Changes to a minibinder against a putative pre-16S rRNA nuclease

The target was a putative pre-16S rRNA nuclease from the Bacteroidota/Chlorobiota group, possibly a single domain of the protein. Its binding site combined a largely helical surface with a short stretch of strand and neighbouring loops.

Target sequence: MVLPLALVDARPRIAAVDVGRRRIGVAVTDPLRLFARAVGTFPAPVALAELRKIHEADGIETVVVGWPLTPEGTEGEAVARTKPFISRIRKALPGVEVQVQDERFSTKRAQQALIAHGVGRKKRRKAQGQVDAAAAAVILQDWLADQGEG

Starting design, a 66-residue minibinder: DEDILYLIDVVVWSLGFERYLKKGNYKLALRYAKFILKYQEDNNFPKKYRKKMKKEIKKAKKKLKQ

The two are predicted to dock like this:
């Protein structure tokens, strides 16, 4: 862990979620908002508890929710599943901003990057929860890059 | 298999590194590359990953000087 001068210039975190059918991928920034890091994949109530824990400990300014449009750019079942979870985030974290981030290409990019680093199909299937958490981290990493052009 | 979490971290950060390289933000790209290398060293990544990252650091340093 390399966080020099951590907490001196610490900012509230940015968190991200990737809403799946049965599990939620969660990611969070470091205190300086430089890097996105996967927290894990959890059932929805546990994911909310994890977000509350991060918020209580470090503060969360924004939760970025992956917005899973269809390849055609329309709202399908995945978006319909995501909308109620946004409401649950707002209830669990009153006052925290919620934004959406187009994830149509982030999940594919995460998967392709894993393949390029030698993570074969068998390993990816065994570690599907970790792969799903990686998608949340990619969503957050893309959001960070969109905000801070440096 | 337990090492996949560390590899996932490196993969995610490598995408960020590549994005900043593409945008010409070599200062931030170099910061990412150095962070990734330190992480690989701290977590005993195989030598092939560390060597590759060292090459990317050299490339980013050259670009920053231009």

The binder's first helix made most of the starting contacts. Its second helix met the target loop at Leu34 and Phe35, and its third reached target His117. Each trial changed the working design, the best found up to that point, and was compared with it. Nothing here was measured; all structures and outcomes were computed.

Trial 1. Changing Lys23 to Tyr and Phe35 to Ile weakened predicted affinity. In the first helix, Lys23 had hydrogen-bonded to the backbone of target Ala145, whereas tyrosine found no stable partner. In the second helix, Ile35 kept the contact with target Phe35 and added target Leu34. The lost bond or the lost aromatic ring may have been responsible, and neither change was kept.

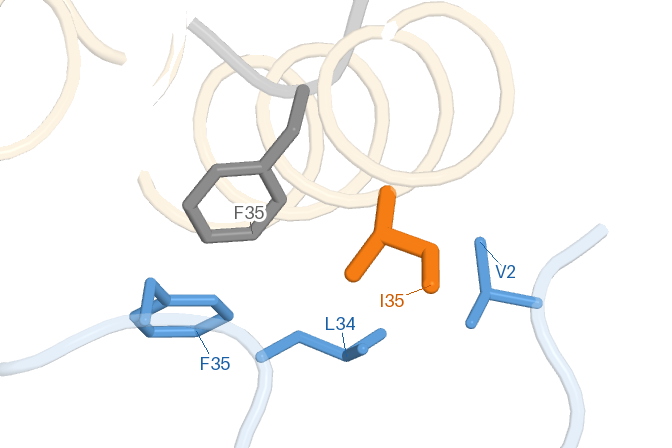
Binder Phe35 to Ile beside target Val2, Leu34 and Phe35, with the old side chain gray, the new one orange and target residues blue. These views use one predicted model apiece and draw its polar contacts as dashes; some don't hold up in repeat predictions, and the text doesn't count them.

Trial 2. Leu15 to Met, in the first helix, was predicted to be neutral for binding. Leucine had rested against target Ala113, and the longer, more flexible methionine also reached target Arg109 and Val138. The wider contact brought no evident advantage, so leucine stayed.

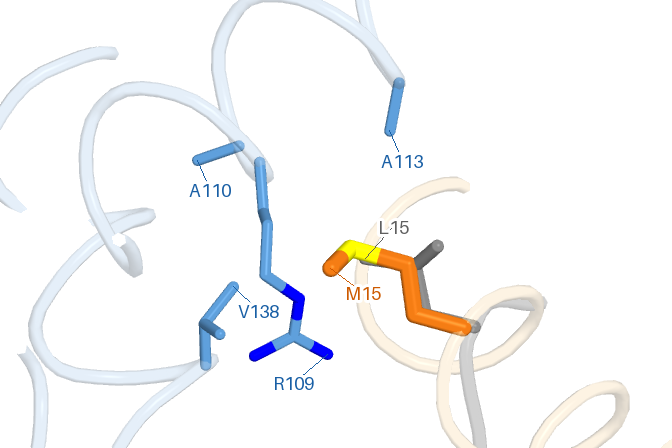
Leu15 to Met with target Arg109, Ala110, Ala113 and Val138.

Trial 3. Val11 to Ile, also in the first helix, had essentially no computed effect on binding. Both branched side chains lay against target Ala113, Leu114 and His117, suggesting that the extra carbon fitted but added little. Binder Val12 gained contact with target Gln141, while binder Leu15 left target Ala113. Valine was retained.

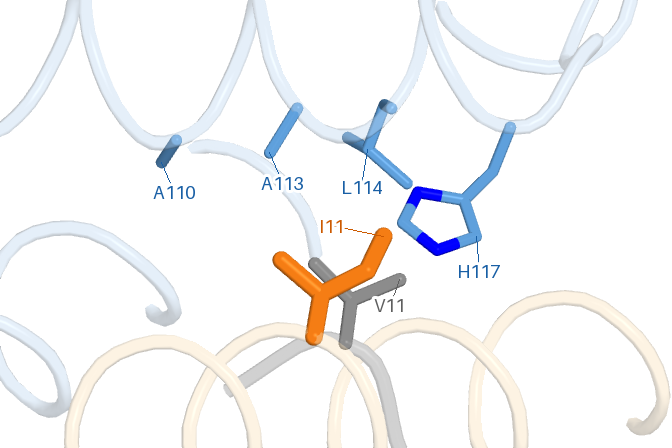
Val11 to Ile with target Ala110, Ala113, Leu114 and His117.

Trial 4. For the variant combining Val12 to Lys and Arg19 to Ile, predicted binding strength fell sharply. In the first helix, Val12 had sat against target Ala134 and Ala137, and Arg19 had formed salt bridges with target Asp142 and Asp146. The variant could not be placed reliably on the target, so its contacts were unknown. Putting a charge on a nonpolar patch and removing one from an acidic patch were both plausible causes. The pair was rejected.

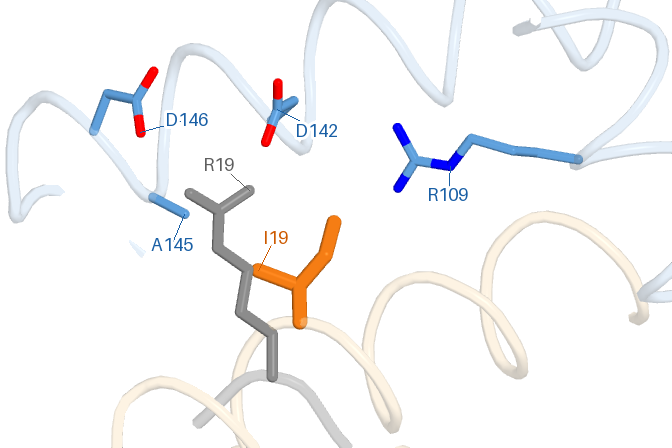
Arg19 to Ile with target Arg109, Asp142, Ala145 and Asp146.

Trial 5. Gly16 to Ala left predicted affinity about where it was. This first-helix glycine had only grazed target Gln141, and the new methyl group rested against it. However, binder Tyr32 stopped packing against that glutamine, and binder Lys23 lost its bond to target Ala145. Gains and losses may have cancelled, and glycine stayed.

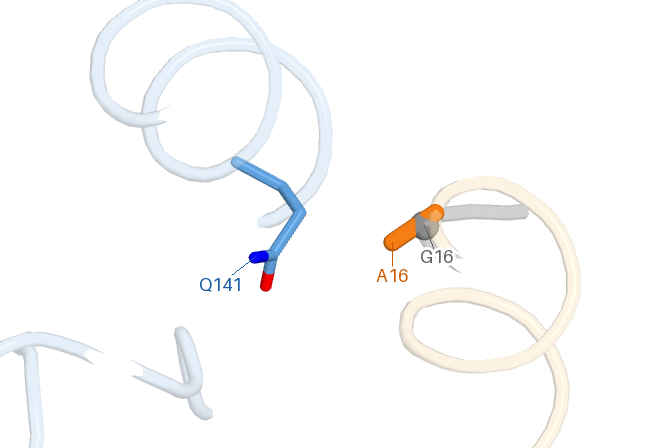
Gly16 to Ala beside target Gln141.

Trial 6. Tyr32 to Phe, in the second helix, was predicted to benefit binding. Removing the hydroxyl ended hydrogen bonds to target Gln141 and the backbone of target Leu34, but the ring still lay against target Phe35 and Gln141. Binder Val12 gained target Gln141, binder Tyr20 bonded to the backbone of target Gly150, and binder Arg31 left target Leu34. The hydroxyl's bonds may not have repaid the cost of taking it out of water. This variant became the working design.

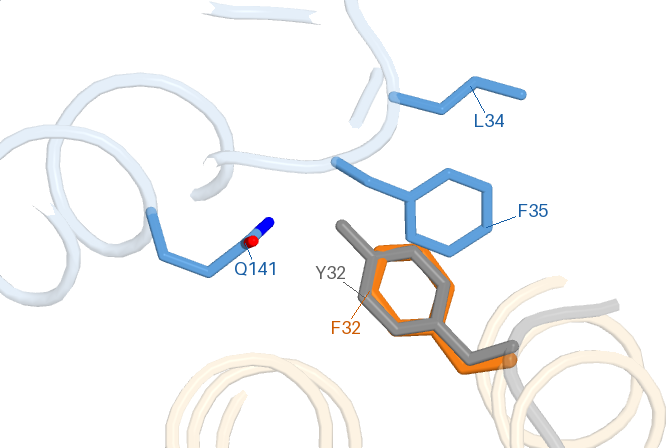
Tyr32 to Phe with target Leu34, Phe35 and Gln141.

Trial 7. The computed effect of Trp13 to Lys with Ser14 to His, both in the first helix, was strongly unfavorable. Trp13 had contacted target Phe35 and Arg37 and hydrogen-bonded to the backbone of target Ala36; lysine kept only the phenylalanine contact. His14 leaned on target His117, which serine had scarcely reached. The salt bridge from binder Asp9 to target Arg37 disappeared, as did backbone bonds made by binder Tyr20 and Tyr49. A positive charge near target Arg37 may have been disruptive, though crowding by His14 could not be excluded. Both changes were dropped.

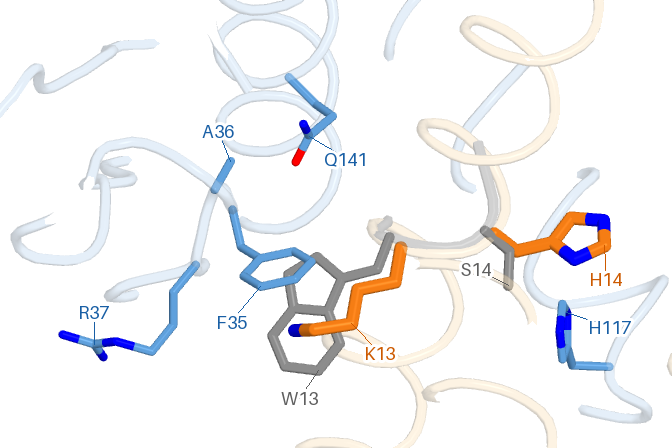
Trp13 to Lys and Ser14 to His with target Phe35, Ala36, Arg37, His117 and Gln141.

Trial 8. With Leu28 to Tyr and Phe35 to Tyr in the second helix, modelled binding strength declined. Leu28 had only brushed target Gly150, while Tyr28 met target Leu34, Glu149 and Gly150. Tyr35 kept target Phe35, added target Val2, Leu32 and Leu34, and hydrogen-bonded to target Asp30. Meanwhile, binder Leu15 left target Val138, and binder Tyr20 and Tyr49 lost their backbone bonds. The bulkier pair may have shifted the binder at the expense of these contacts, and it was not kept.

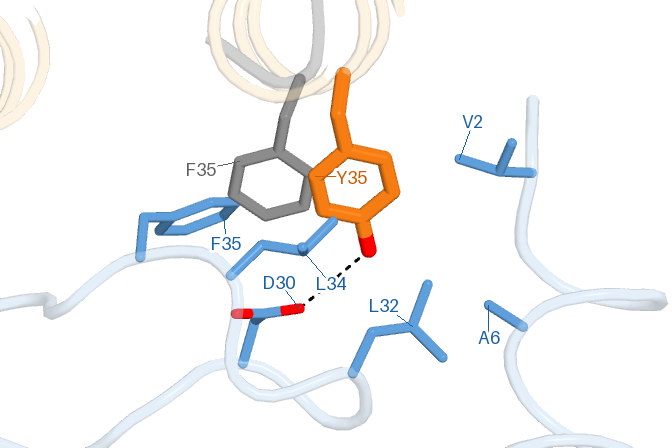
Phe35 to Tyr, with the old binder laid onto the new pose, near target Val2, Asp30, Leu32, Leu34 and Phe35.

Trial 9. Leu28 to Asn with Tyr49 to Leu lowered predicted affinity. Asn28 hydrogen-bonded to the backbone of target Gly150, while binder Tyr20 lost its own bond there, so one partner may simply have replaced another. In the third helix, leucine could not reproduce the bond from Tyr49 to the backbone of target His117 and hardly reached that residue. The contacts did not establish which change mattered, and both were discarded.

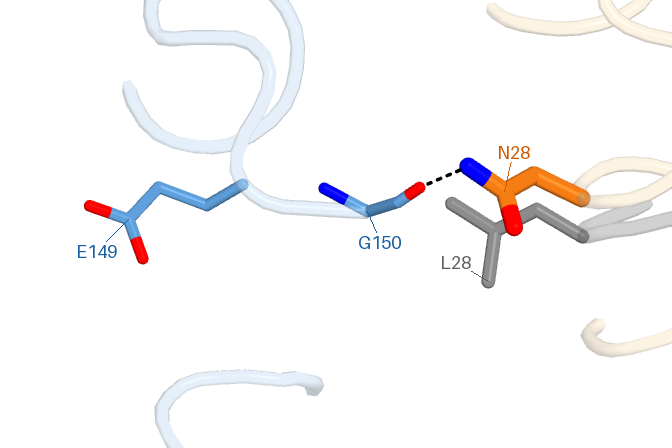
Leu28 to Asn beside target Glu149 and Gly150.

Trial 10. Asp9 to Asn, in the first helix, was expected to be detrimental to binding. Aspartate had formed a salt bridge with target Arg37, whereas asparagine made only glancing contact with target Arg37 and Ala38. Because the two side chains are similar in size, the missing negative charge was the likely cause. Aspartate stayed.

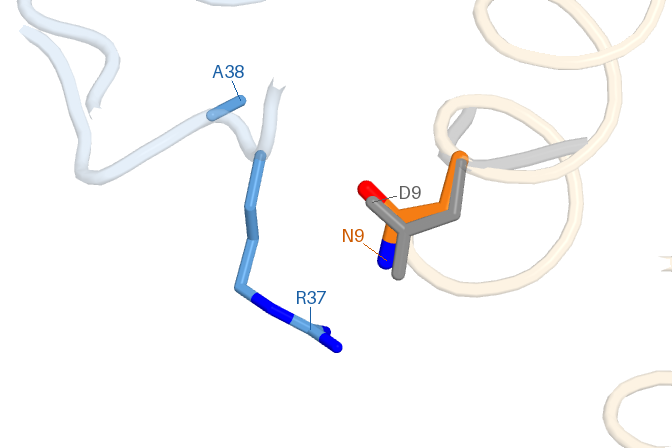
Asp9 to Asn beside target Arg37 and Ala38.

Trial 11. Val11 to Ala with Trp13 to Ser had little net effect on computed binding. Ala11 kept target Ala113 and Leu114 but lost His117. Ser13 gave up the tryptophan's contacts with target Ala36 and Arg37 and only skimmed target Phe35. New contacts from binder Ile4, Leu5 and Leu7 may have compensated. The pair was not adopted, but it suggested that losing tryptophan did not by itself explain trial 7.

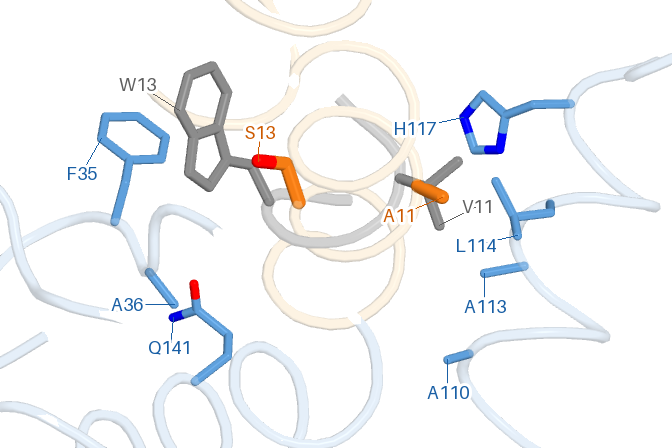
Val11 to Ala and Trp13 to Ser with target Phe35, Ala36, Ala113, Leu114 and His117.

Trial 12. For the variant with Glu18 to Asp and Phe35 to His, predicted binding strength grew. Neither acid at position 18, in the first helix, had a lasting target contact. The smaller, more polar His35 ring lay against target Phe35 as its predecessor had. Binder Leu7 gained target Leu114, and binder Arg31 regained target Leu34. These modest shifts did not clearly explain the gain or assign it to either change. Both entered the working design.

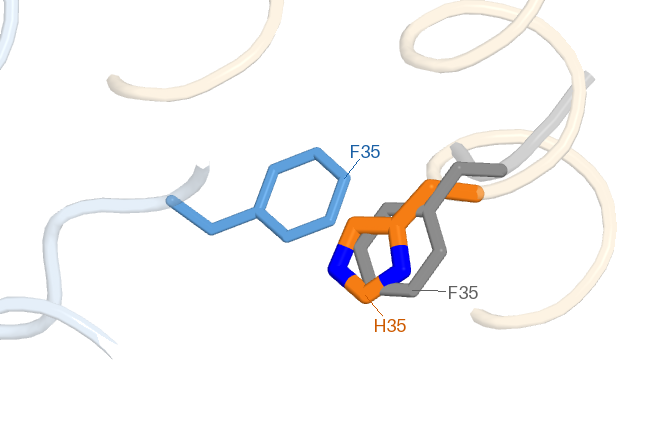
Binder Phe35 to His beside target Phe35.

Trial 13. Asp3 to Glu with Val11 to Ala left modelled affinity about the same. Position 3 held no steady target contact with either acid, and Ala11 kept target Ala113, Leu114 and His117. Binder Ser14 gained a hydrogen bond to target His117 as binder Tyr49 lost one, and binder Leu7 left target Leu114. Position 11 again appeared tolerant of size. Neither change was kept.

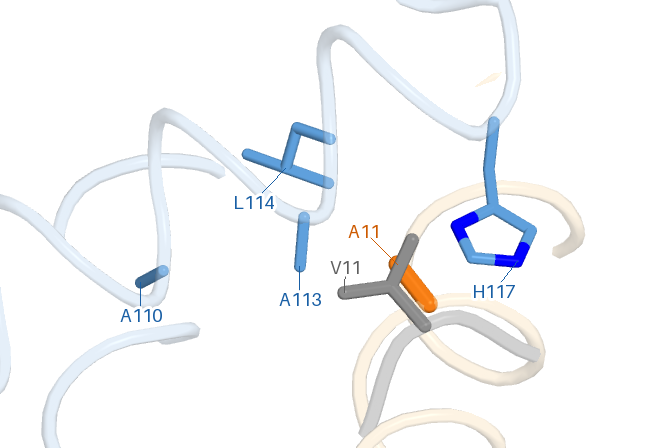
Val11 to Ala with target Ala110, Ala113, Leu114 and His117.

Trial 14. Leu15 to Met, tried on the updated working design, was predicted to be neutral. Leucine now rested on target Val138, and methionine preserved that contact while extending to target Arg109. As in trial 2, the extra reach seemed to add little, and leucine remained.

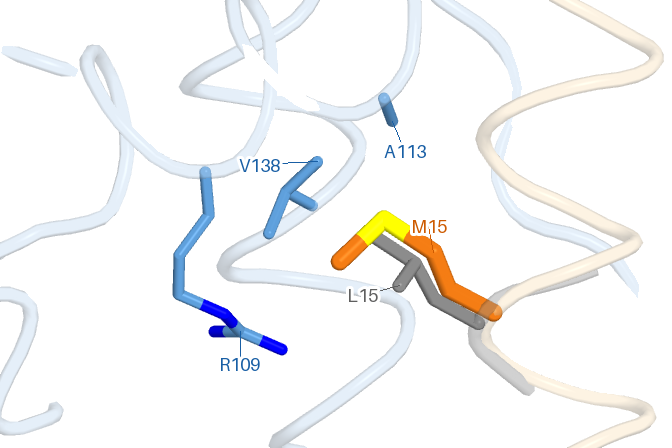
Leu15 to Met with target Arg109, Ala113 and Val138.

Trial 15. The computed effect of Gly16 to Met was unfavorable. Methionine pressed against target Gln141, which glycine had barely reached. Despite new contacts from binder Ile4 and Asp9, binder Val12 left target Gln141, binder Leu15 left target Val138, and binder Arg19 lost its salt bridge to target Asp146. Since alanine had been tolerated, the larger side chain probably wedged this part of the helix away. Glycine was retained.

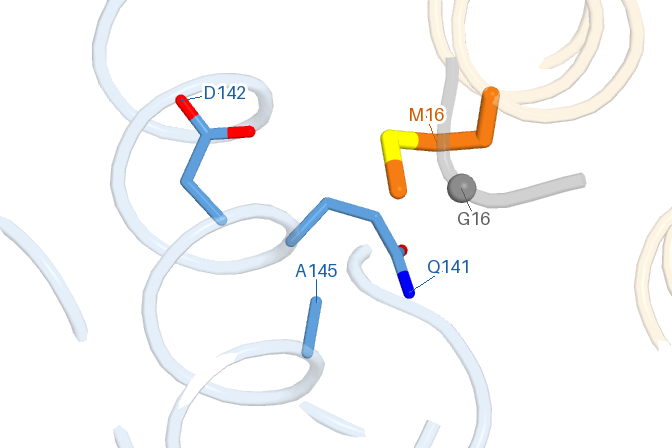
Gly16 to Met with target Gln141, Asp142 and Ala145.

Trial 16. With Leu7 to Glu and Leu28 to Met, predicted binding strength decreased. In the first helix, Leu7 had covered target Leu114, His117 and Val119; glutamate left them for a salt bridge with target Lys123. Met28 lost target Gly150 and only brushed target Leu34. An exposed ion pair may have been a poor exchange for nonpolar packing, although Met28 could also have contributed. The pair was rejected.

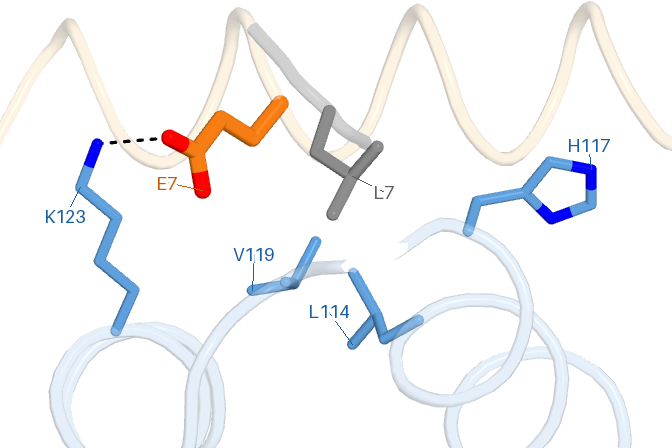
Leu7 to Glu with target Leu114, His117, Val119 and Lys123.

Trial 17. Leu15 to Met with Tyr49 to Asn left predicted affinity essentially unchanged. Met15 again added target Arg109 to its contact with target Val138, while Asn49 lost the backbone bond to target His117. As methionine alone had been neutral, that bond appeared dispensable. The working design stayed as it was.

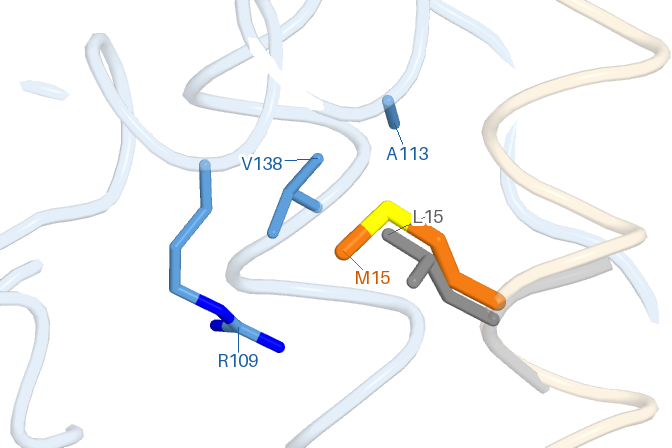
Leu15 to Met, paired here with Tyr49 to Asn, near target Arg109, Ala113 and Val138.

Trial 18. Ser14 to Gly in the first helix with Asp42 to Lys in the second was expected to be neutral for binding. Neither position engaged the target consistently before or after, which probably explained why even a charge reversal mattered little. Neither change was adopted.

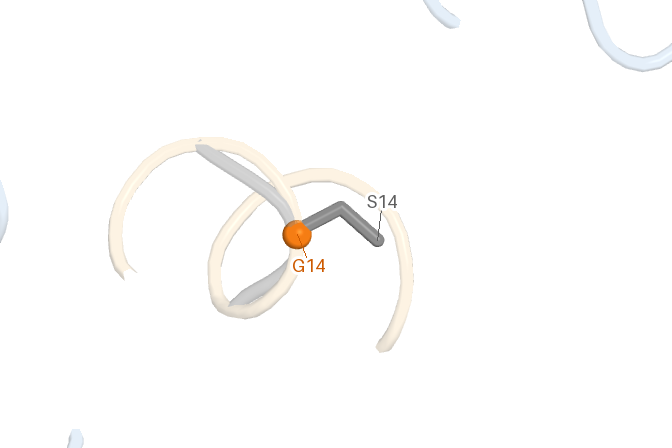
Ser14 to Gly, with no target residue close enough to be drawn.

The best design was that of trial 12, carrying Glu18 to Asp, Tyr32 to Phe and Phe35 to His. It was predicted to bind far better than the starting design, with a confidently modelled interface.

Final design: DEDILYLIDVVVWSLGFDRYLKKGNYKLALRFAKHILKYQEDNNFPKKYRKKMKKEIKKAKKKLKQ

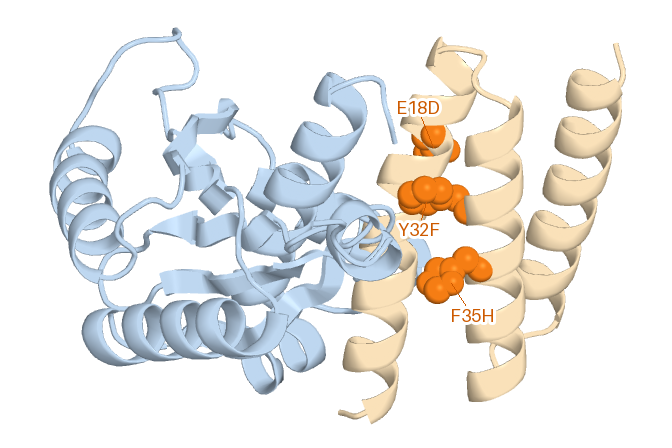
The final complex, with the target pale blue, the binder pale orange and the side chains that differ from the start as orange spheres.

Overall, the predictions favored a nonpolar face on the binder's first helix, formed by Ile4, Leu5, Leu7, Ile8, Val11, Val12 and Leu15, against the target's helices. Position 11 accepted alanine or isoleucine, and position 15 methionine. Position 16 needed to stay small, and position 9 favored an acid opposite target Arg37. Arg19 complemented target Asp142 and Asp146, although it was never changed alone. In the second helix, phenylalanine was preferred to tyrosine at position 32, against target Phe35 and Gln141, and histidine was compatible with position 35. Trp13 and Tyr49 made hydrogen bonds to the target backbone but appeared replaceable in some combinations.

The predictions argued against bulk at position 16 and loss of the charge at position 9. Less certainly, because these came from paired changes, they disfavored glutamate at position 7, lysine at 12 or 13, and replacement of Arg19, Lys23 or Leu28. Added contacts alone did not reliably improve predicted binding.